# An antibody Fv against the ACB domain of a rice protein

The starting design is an antibody Fv that sits on the ACB domain of acyl-CoA-binding domain-containing protein 3 from Oryza sativa subsp. japonica.

Starting design: VH: EVQLVESGGGLVQPGGSLRLSCAASGFTFDLYETNWVRQAPGKGLEWVGEISDPVGSITTHYAESVKGRFTISRDDSKNSLYLQMNSLKTEDTAVYYCARIEWTITLSFKFIEVSAPWGQGTTVTVSS VL: DIVMTQTPLSLSVTPGQPASISCKSSQSLLNSDGSNDLNWVLQKPGQSPQRLIYEASKRSSGVPDRFSGSGSGTDFTLKISRVEAEDVGVYYCMQVLRPLTFGQGTKLEIK

Target: LQEDFEEYAEKVKTLPESTSNEDKLILYGLYKQATVGDVNTSRPGIFAQRDRAKWDAWKAVEGKSKEEAMSDYITKVKQLQEEAAA

Folding the sequences together gives this model.
Amino acid sequence: LQEDFEEYAEKVKTLPESTSNEDKLILYGLYKQATVGDVNTSRPGIFAQRDRAKWDAWKAVEGKSKEEAMSDYITKVKQLQEEAAA
Amino acid sequence: EVQLVESGGGLVQPGGSLRLSCAASGFTFDLYETNWVRQAPGKGLEWVGEISDPVGSITTHYAESVKGRFTISRDDSKNSLYLQMNSLKTEDTAVYYCARIEWTITLSFKFIEVSAPWGQGTTVTVSS
Amino acid sequence: DIVMTQTPLSLSVTPGQPASISCKSSQSLLNSDGSNDLNWVLQKPGQSPQRLIYEASKRSSGVPDRFSGSGSGTDFTLKISRVEAEDVGVYYCMQVLRPLTFGQGTKLEIK
Repeated sequence: LQEDFEEYAEKVKTLPESTSNEDKLILYGLYKQATVGDVNTSRPGIFAQRDRAKWDAWKAVEGKSKEEAMSDYITKVKQLQEEAAA
Repeated sequence: EVQLVESGGGLVQPGGSLRLSCAASGFTFDLYETNWVRQAPGKGLEWVGEISDPVGSITTHYAESVKGRFTISRDDSKNSLYLQMNSLKTEDTAVYYCARIEWTITLSFKFIEVSAPWGQGTTVTVSS
Repeated sequence: DIVMTQTPLSLSVTPGQPASISCKSSQSLLNSDGSNDLNWVLQKPGQSPQRLIYEASKRSSGVPDRFSGSGSGTDFTLKISRVEAEDVGVYYCMQVLRPLTFGQGTKLEIK
């Protein structure tokens, strides 16, 4: 699983630039959950909208095991690759 | 070809009300802020307020000079934003612009500013 | 609020000569990813503002390469290597780290 996760963390770079911000934030949250675990910082201030978007994406996957987050990350990258090929 | 078009400006007496509209088209990004900015005759640009919805949690903020008098709202079915202006003062006389900043996130999770379009403005005159 | 201070407030330039505009912010505009949230906008006579430079140094699409931006943190500069007649208008620096604030504007005129 760890080796597959690292493979897909490289393969994510083959996704087109047109991949949505929502999907990129989902990938970010899963990546942080897979590599760090549960969110461990305070939510950024109200004027830090971009940092908040990242934090909220990580918070949204709080509670997933690192292994579950790795698996979900791989699945998400595969889904996006298939959508880009269509 | 992001476009913003303001409307609803006019002449109003002090203490009156006016509602401005900003019609948006051509937007494809889901991470952005929209701002109301005004420019008094012969003066520089002044921020009035913003509305943002980066993750479906709408927030609004206002300059101190307009708090309690101005309200920003949106109608997603019409791709439009509104500025409701109440208790207008002569110092509110200006051209009002809507201005938007759009970002994207790279696959290495860095933010890049994609576009910063401005509308052509609508004129509000507050006088007796 | 982040205060933006722009100098000079007015320039009169012979065509073909360089121009330089300074912008200082009361707080750092440097993001955690190393980018600066500083834009330069031009408002030509009778027009709305339009973006010239973003992230302190990147030119918007269609902006001639005679325009360049530099600086980081609190000190930023816009340079025009050779001023042309179509460059007349008011130049504003604008920070986008927090709700927008603007410099006072620099009016550029041709001698």

Binder residues are marked heavy or light and numbered sequentially along each chain. CDR-H3 lies across the target's helices: heavy I105 meets target N21, K24 and L25, heavy F109 meets target L27, Y28 and K54, and heavy F111 rests against target R50 and K54. Light D37 forms a salt bridge with target R50, while heavy H61 and light P99 cover target loop residue F47.

All structures and binding outcomes here are computed predictions, with no measurements behind them. Each round makes substitutions in the template, the best design so far.

## Round 1

Q: Would heavy T106->D + light P99->L compromise the binder's hold?

A: Yes, the predicted hold is probably weaker, so the template stays. Heavy 106 still grazes target K24, and light 99 still covers target F47. Heavy E50 gains a hydrogen bond to target Q49, but heavy I105 loses its packing against target K24. Neither substitution can be blamed alone.

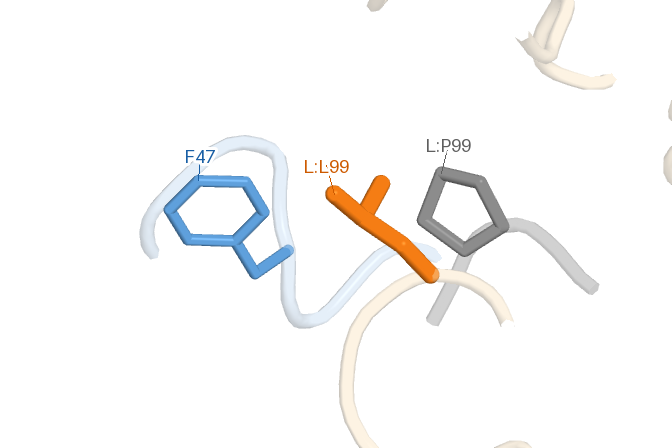
Light P99->L beside target F47, with the old side chain gray, the new one orange and target residues blue. Each close-up shows one of several predicted models, with close polar atoms joined by dashes; the text counts only contacts that most of the models share.

## Round 2

Q: Does heavy P54->F + heavy I105->V make the binder stick better?

A: Yes, predicted binding improves greatly, and this becomes the template. In CDR-H2, proline has no steady contact, whereas phenylalanine lies against target Q49 and R50, whose long side chains suit a flat ring. Valine keeps isoleucine's packing and its backbone hydrogen bonds to target N21 and K24. The ring is the plausible explanation, although neither substitution is tested alone.

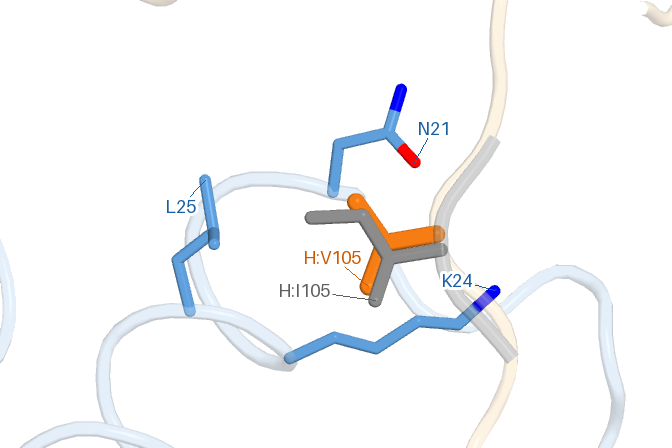
Heavy I105->V beside target N21, K24 and L25.

## Round 3

Q: Does the heavy F111->Q + light V96->E variant lose affinity?

A: Yes, predicted affinity falls sharply, and the template stands. No reliable binding pose emerges, so only the old contacts offer clues. Glutamine removes the ring resting on target R50 and K54, while glutamate adds charge where CDR-L3 only brushes target R50. Either could be responsible.

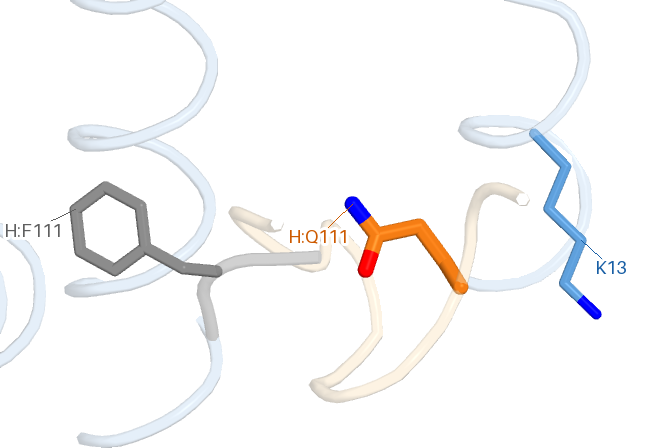
Heavy F111->Q near target K13, with the old binder laid onto the new pose.

## Round 4

Q: Does heavy F54->D + heavy L107->E + heavy F111->W + light P99->I enhance affinity over the template?

A: No, modelled affinity is greatly diminished, and all four are dropped. The binder's placement becomes uncertain. Acids replace hydrophobic side chains that meet target Q49 and R50 (heavy 54) and target L15 and K24 (heavy 107), and the other two positions grow bulkier. Lost packing or crowding may contribute.

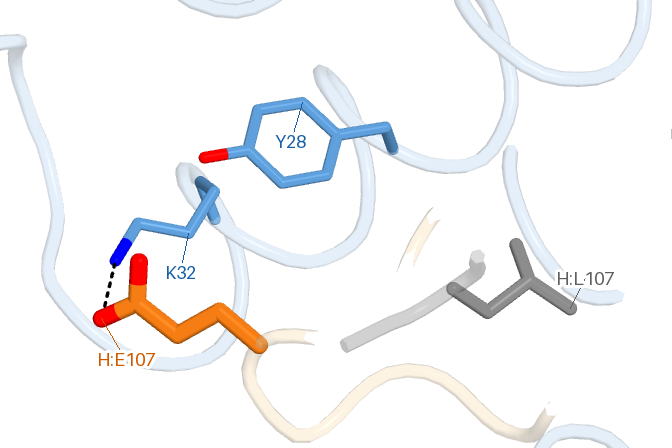
Heavy L107->E near target Y28 and K32, with the old binder overlaid on the new pose.

## Round 5

Q: Does heavy T59->S + heavy V105->F + heavy F111->K + light N31->E raise, lower or preserve binding?

A: It lowers predicted binding severely, leaving the template in place. There is no trustworthy pose. Phenylalanine may overfill valine's place against target K24 and L25, and lysine may be repelled by target R50 and K54. The other substitutions alter contacts with target I46 and R50, further obscuring the cause.

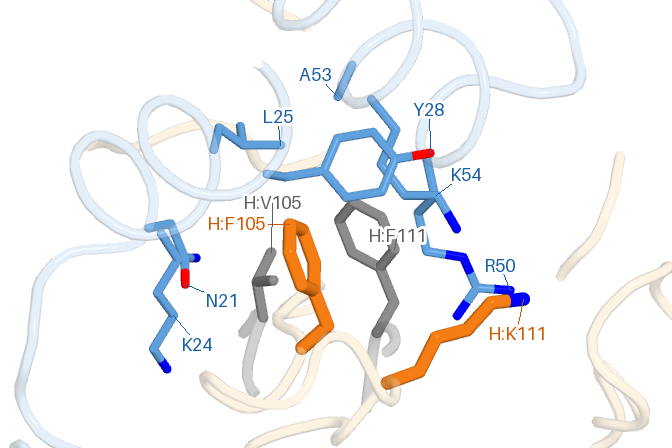
Heavy V105->F + heavy F111->K with target residues including K24, L25, R50 and K54.

## Round 6

Q: Does heavy L31->Q + heavy L107->Q + light S32->H + light L97->V bind more tightly than the template?

A: No, computed binding is far weaker, and the variant is discarded. The complex cannot be placed with confidence. Two leucines that meet target N21, L15 and K24 turn polar, and the serine hydrogen-bonded to target D51 is replaced. Their separate effects are unknown.

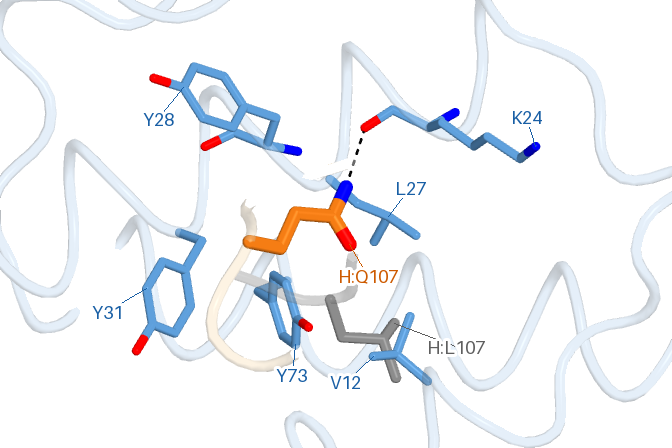
Heavy L107->Q near target K24, L27 and Y28, with the old binder superposed on the new pose.

## Round 7

Q: Would heavy L31->N compromise the hold on the target?

A: Yes, the predicted hold weakens, so leucine stays. Both side chains at this CDR-H1 position lie against target N21, and contacts even appear elsewhere, including a hydrogen bond from heavy H61 to the backbone of target I46. The contacts do not explain the loss.

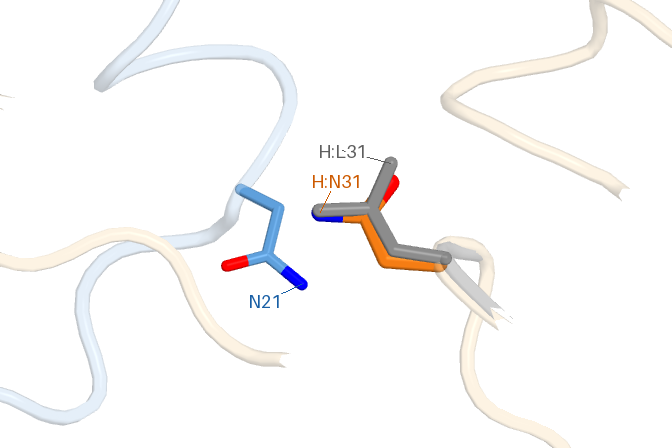
Heavy L31->N beside target N21.

## Round 8

Q: Does heavy T104->H + heavy T106->N + heavy F109->V + light P99->I help the binder stick?

A: No, predicted binding is much worse, and nothing carries forward. No dependable pose is found. In the template, heavy T104 hydrogen-bonds to target N21 and heavy F109 nestles against target L27 and Y28. Histidine may not fit that bond, and valine may be too short for that patch, but neither is tested separately.

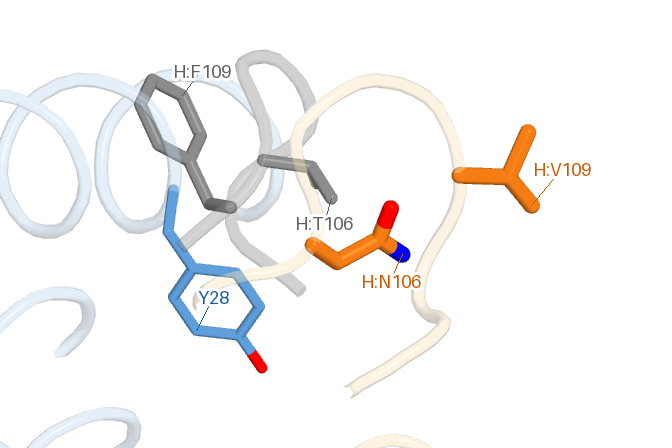
Heavy F109->V + heavy T106->N with target Y28, the old binder laid onto the new pose.

## Round 9

Q: Does the heavy V105->R variant lose affinity?

A: Yes, a large loss is predicted, so valine stays. This substitution alone leaves the binder without a credible pose. Valine fits against target K24 and L25 while its backbone bonds to target N21 and K24. A long, positive arginine probably suits neither the space nor the neighbouring lysine.

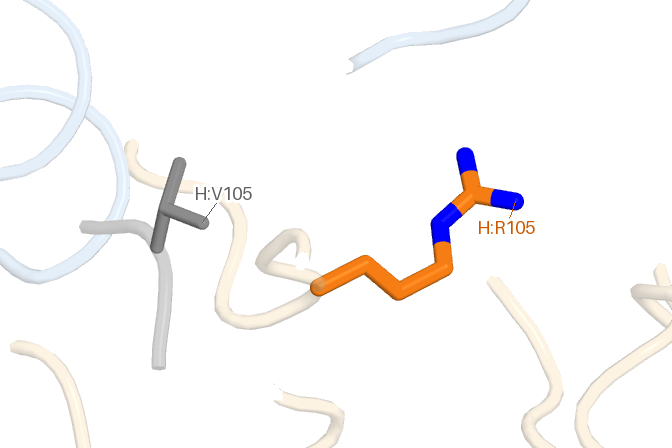
Heavy V105->R, with the old binder overlaid on the new pose and no target residue close enough to draw.

## Round 10

Q: Does heavy L31->A show enhanced affinity over the template?

A: No, predicted affinity is comparable, and the template is kept. Alanine only skims target N21, but heavy D30 and heavy V55 gain packing there, and heavy D30 bonds to the backbone of target E22. These gains may offset the smaller side chain and a lost bond between light S32 and target D51.

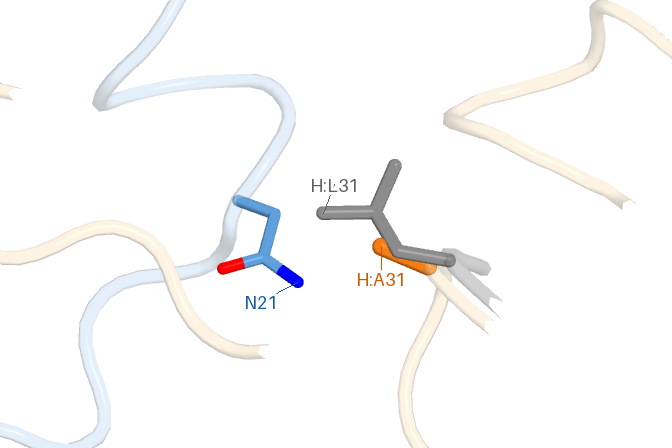
Heavy L31->A beside target N21.

## Round 11

Q: Does heavy F111->Q + light S32->K raise, lower or preserve binding?

A: It lowers modelled binding greatly, and both are rejected. The pose is unresolved. The ring against target R50 and K54 is gone, as is the serine bonded to target D51. Every variant so far that replaces heavy F111 fares badly, suggesting that the ring matters, although each carries other substitutions.

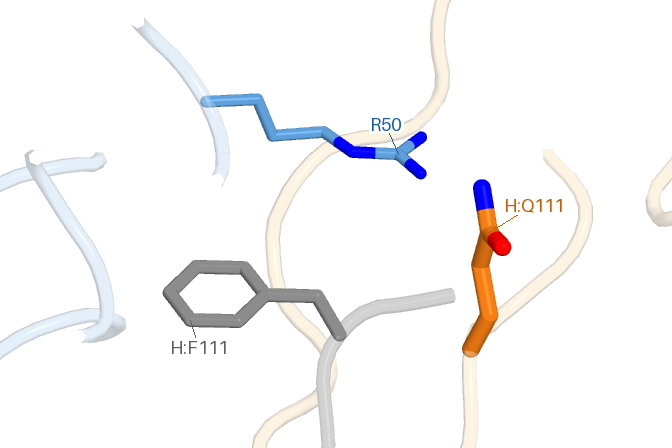
Heavy F111->Q near target R50, with the old binder superposed on the new pose.

## Round 12

Q: Does heavy L31->F + heavy V55->F + heavy L107->F + heavy K110->G bind more tightly than the template?

A: No, binding is predicted to be weaker, and the template holds. The rings reach further: heavy F31 adds target L25 and A53, heavy F55 adds target N21 and L25, and heavy F107 adds target V12 and T19. Yet light S32 loses its bond to target D51, and glycine, itself out of contact, may loosen CDR-H3. Broader contact need not mean a better fit.

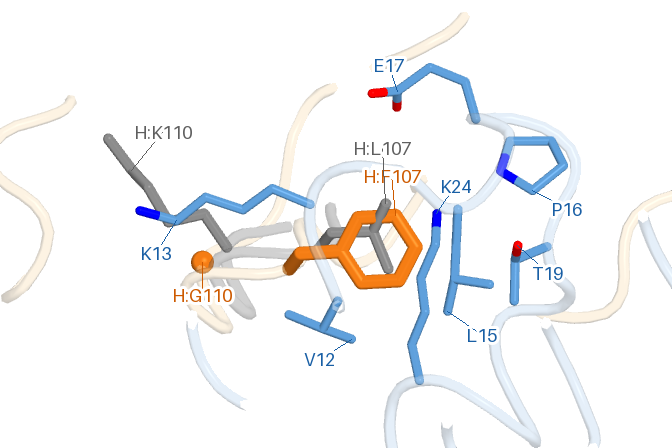
Heavy L107->F + heavy K110->G with target residues including V12, L15, T19 and K24.

## Round 13

Q: Would heavy S52->T compromise the binder's hold?

A: Unlikely; the predicted hold stays about the same, and serine is retained. Either small hydroxyl side chain in this CDR-H2 position just grazes target Q49. The bond from light S32 to target D51 disappears at no evident cost.

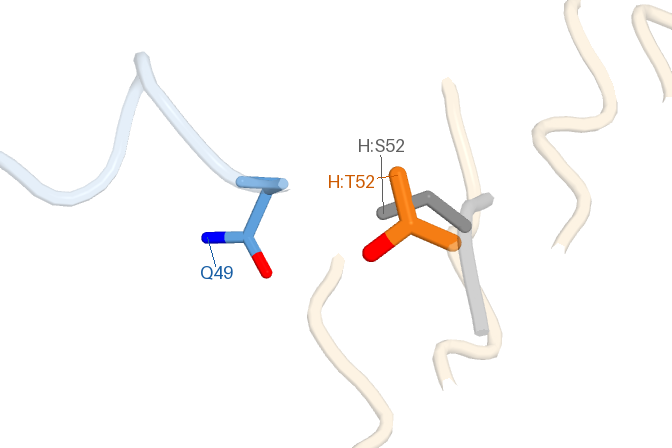
Heavy S52->T beside target Q49.

## Round 14

Q: Does heavy L31->A + heavy S57->N make the binder stick better?

A: No, predicted binding is far worse, so the template remains. Neither new residue keeps a steady contact, and heavy F54 comes away from target Q49 and R50. Since alanine alone is neutral, suspicion falls on asparagine, which replaces a CDR-H2 serine near target R43 and Q49, or on the combination.

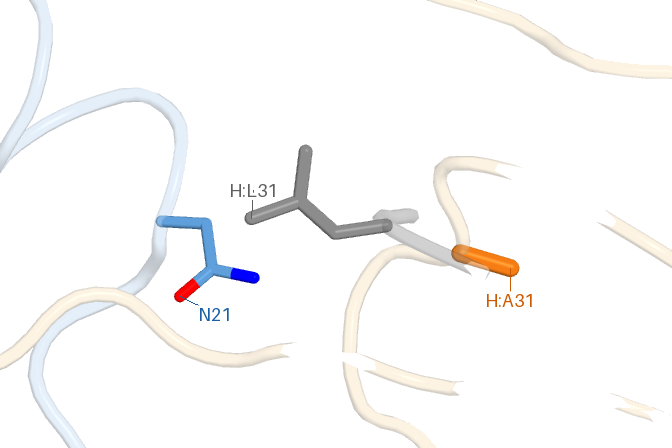
Heavy L31->A with target N21.

## Round 15

Q: Does the heavy V55->L variant lose affinity?

A: No, it gains predicted affinity and becomes the template. This CDR-H2 residue rests against target E22 before and after, while heavy T59 gains contact with target Q49. The longer leucine may fit the glutamate's carbon stem better, though the contacts say little about why.

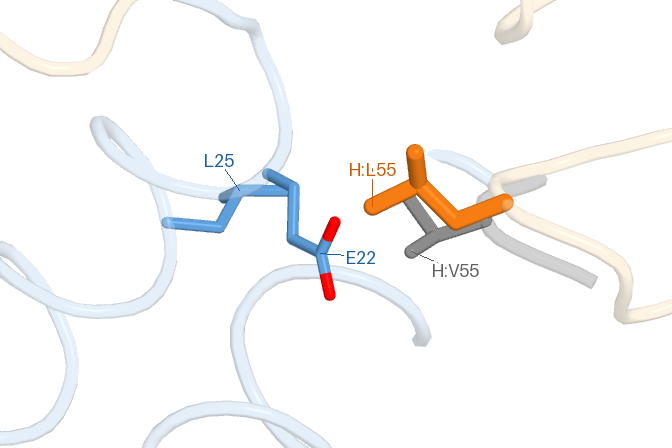
Heavy V55->L beside target E22 and L25.

## Round 16

Q: Does heavy F29->S + heavy S57->D + heavy A116->L + light P99->L enhance affinity over the template?

A: Yes, predicted affinity is slightly enhanced, and all four enter the template. Where serine only brushes the target, heavy D57 forms salt bridges with target R43 and R52, perhaps tempered by repulsion from target D56. Heavy E50 and heavy S52 gain hydrogen bonds to target Q49. Heavy S29 grazes target N21, heavy L116 makes no steady contact, and light L99 still covers target F47. No single substitution can claim the gain.

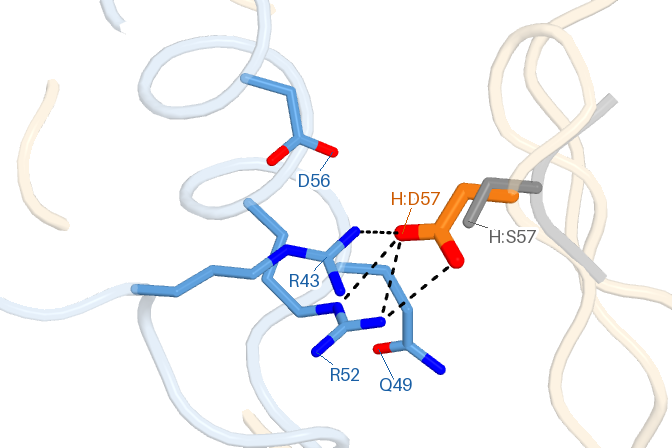
Heavy S57->D among target R43, Q49, R52 and D56.

## Round 17

Q: Does light S35->K raise, lower or preserve binding?

A: It preserves predicted binding, and the template is unchanged. Neither residue at this CDR-L1 position steadily touches the target. Heavy S52 loses its bond to target Q49 and heavy D57 its bridge to target R52, suggesting that both interactions are dispensable.

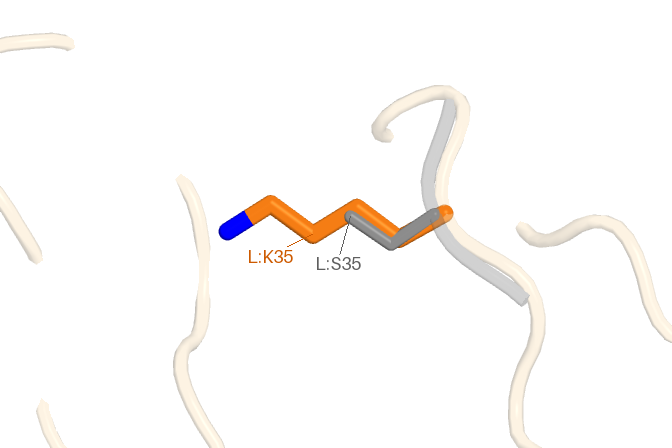
Light S35->K, with no target residue close enough to draw.

## Round 18

Q: Does light R98->A bind more tightly than the template?

A: No, computed binding is essentially unchanged, and arginine stays. Alanine gives up a CDR-L3 contact with target F47, and the bonds from heavy E50 and heavy S52 to target Q49 lapse. Heavy H61 and light L99 may cover target F47 well enough.

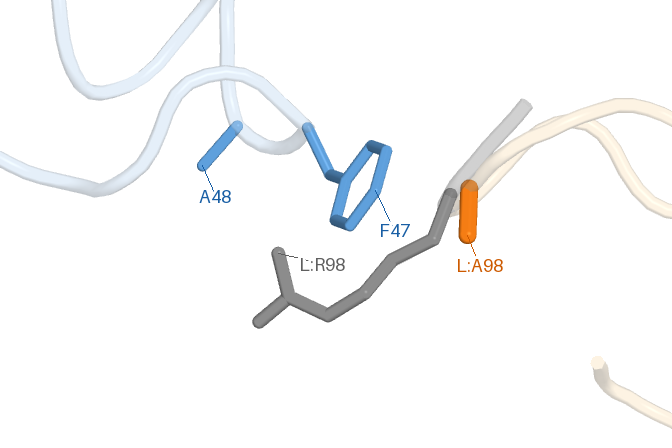
Light R98->A beside target F47 and A48.

## Round 19

Q: Would heavy L107->H compromise the hold on the target?

A: Unlikely; the predicted hold is about the same, and leucine is kept. Leucine lies against target L15, E17 and K24. Histidine instead meets target V12, K13 and L15 and hydrogen-bonds to the backbone of target V12, L15 and P16, apparently an even trade.

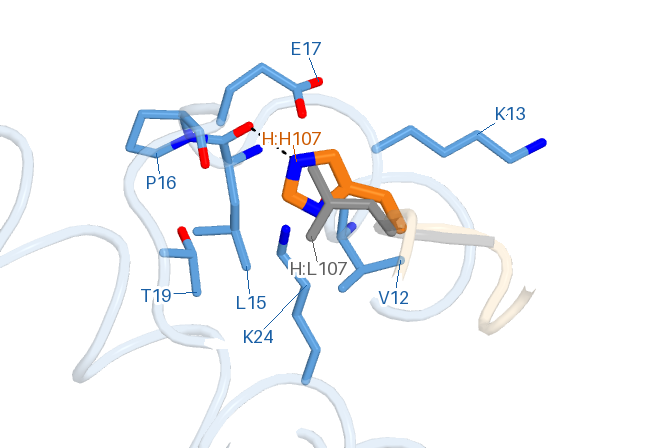
Heavy L107->H with target residues including V12, K13, L15 and P16.

## The resulting design

The best design is the template from round 16, predicted to bind far better than the start, with a confidently modelled interface. It carries heavy F29->S + heavy P54->F + heavy V55->L + heavy S57->D + heavy I105->V + heavy A116->L + light P99->L.

Final design: VH: EVQLVESGGGLVQPGGSLRLSCAASGFTSDLYETNWVRQAPGKGLEWVGEISDFLGDITTHYAESVKGRFTISRDDSKNSLYLQMNSLKTEDTAVYYCARIEWTVTLSFKFIEVSLPWGQGTTVTVSS VL: DIVMTQTPLSLSVTPGQPASISCKSSQSLLNSDGSNDLNWVLQKPGQSPQRLIYEASKRSSGVPDRFSGSGSGTDFTLKISRVEAEDVGVYYCMQVLRLLTFGQGTKLEIK

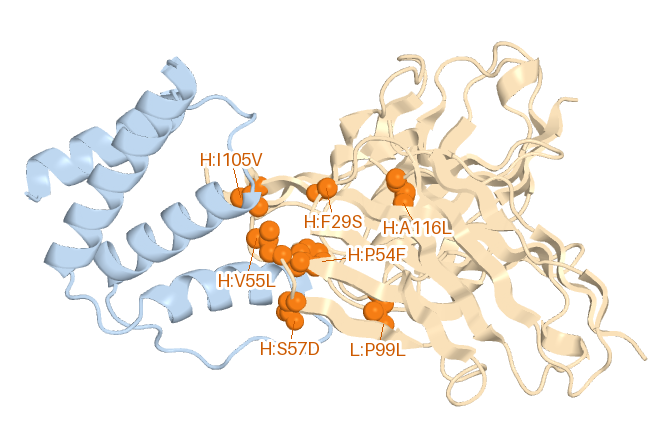
The whole final complex, target pale blue and binder pale orange, with side chains that differ from the start as orange spheres.

## What this target wants

The predictions favor a largely hydrophobic CDR-H3 across the target's helices. That means a compact aliphatic residue at heavy 105, its backbone bonded to target N21 and K24, and probably phenylalanines at heavy 109, against target L27 and Y28, and heavy 111, against target R50 and K54. Heavy 107 accepts leucine or histidine.

In CDR-H2 they favor leucine at heavy 55 beside target E22 and, judging from combined substitutions, a ring at heavy 54 over target Q49 and R50. Acids meet the target's basic residues in the final model: heavy D57 pairs with target R43 and R52, light D33 with target K54, and light D37 with target R50. Heavy H61 and light L99 cover target F47.

The predictions disfavor arginine at heavy 105, asparagine at heavy 31 and possibly heavy 57, and combinations that replace the CDR-H3 phenylalanines. Extra bulk or extra contacts alone do not ensure a predicted gain.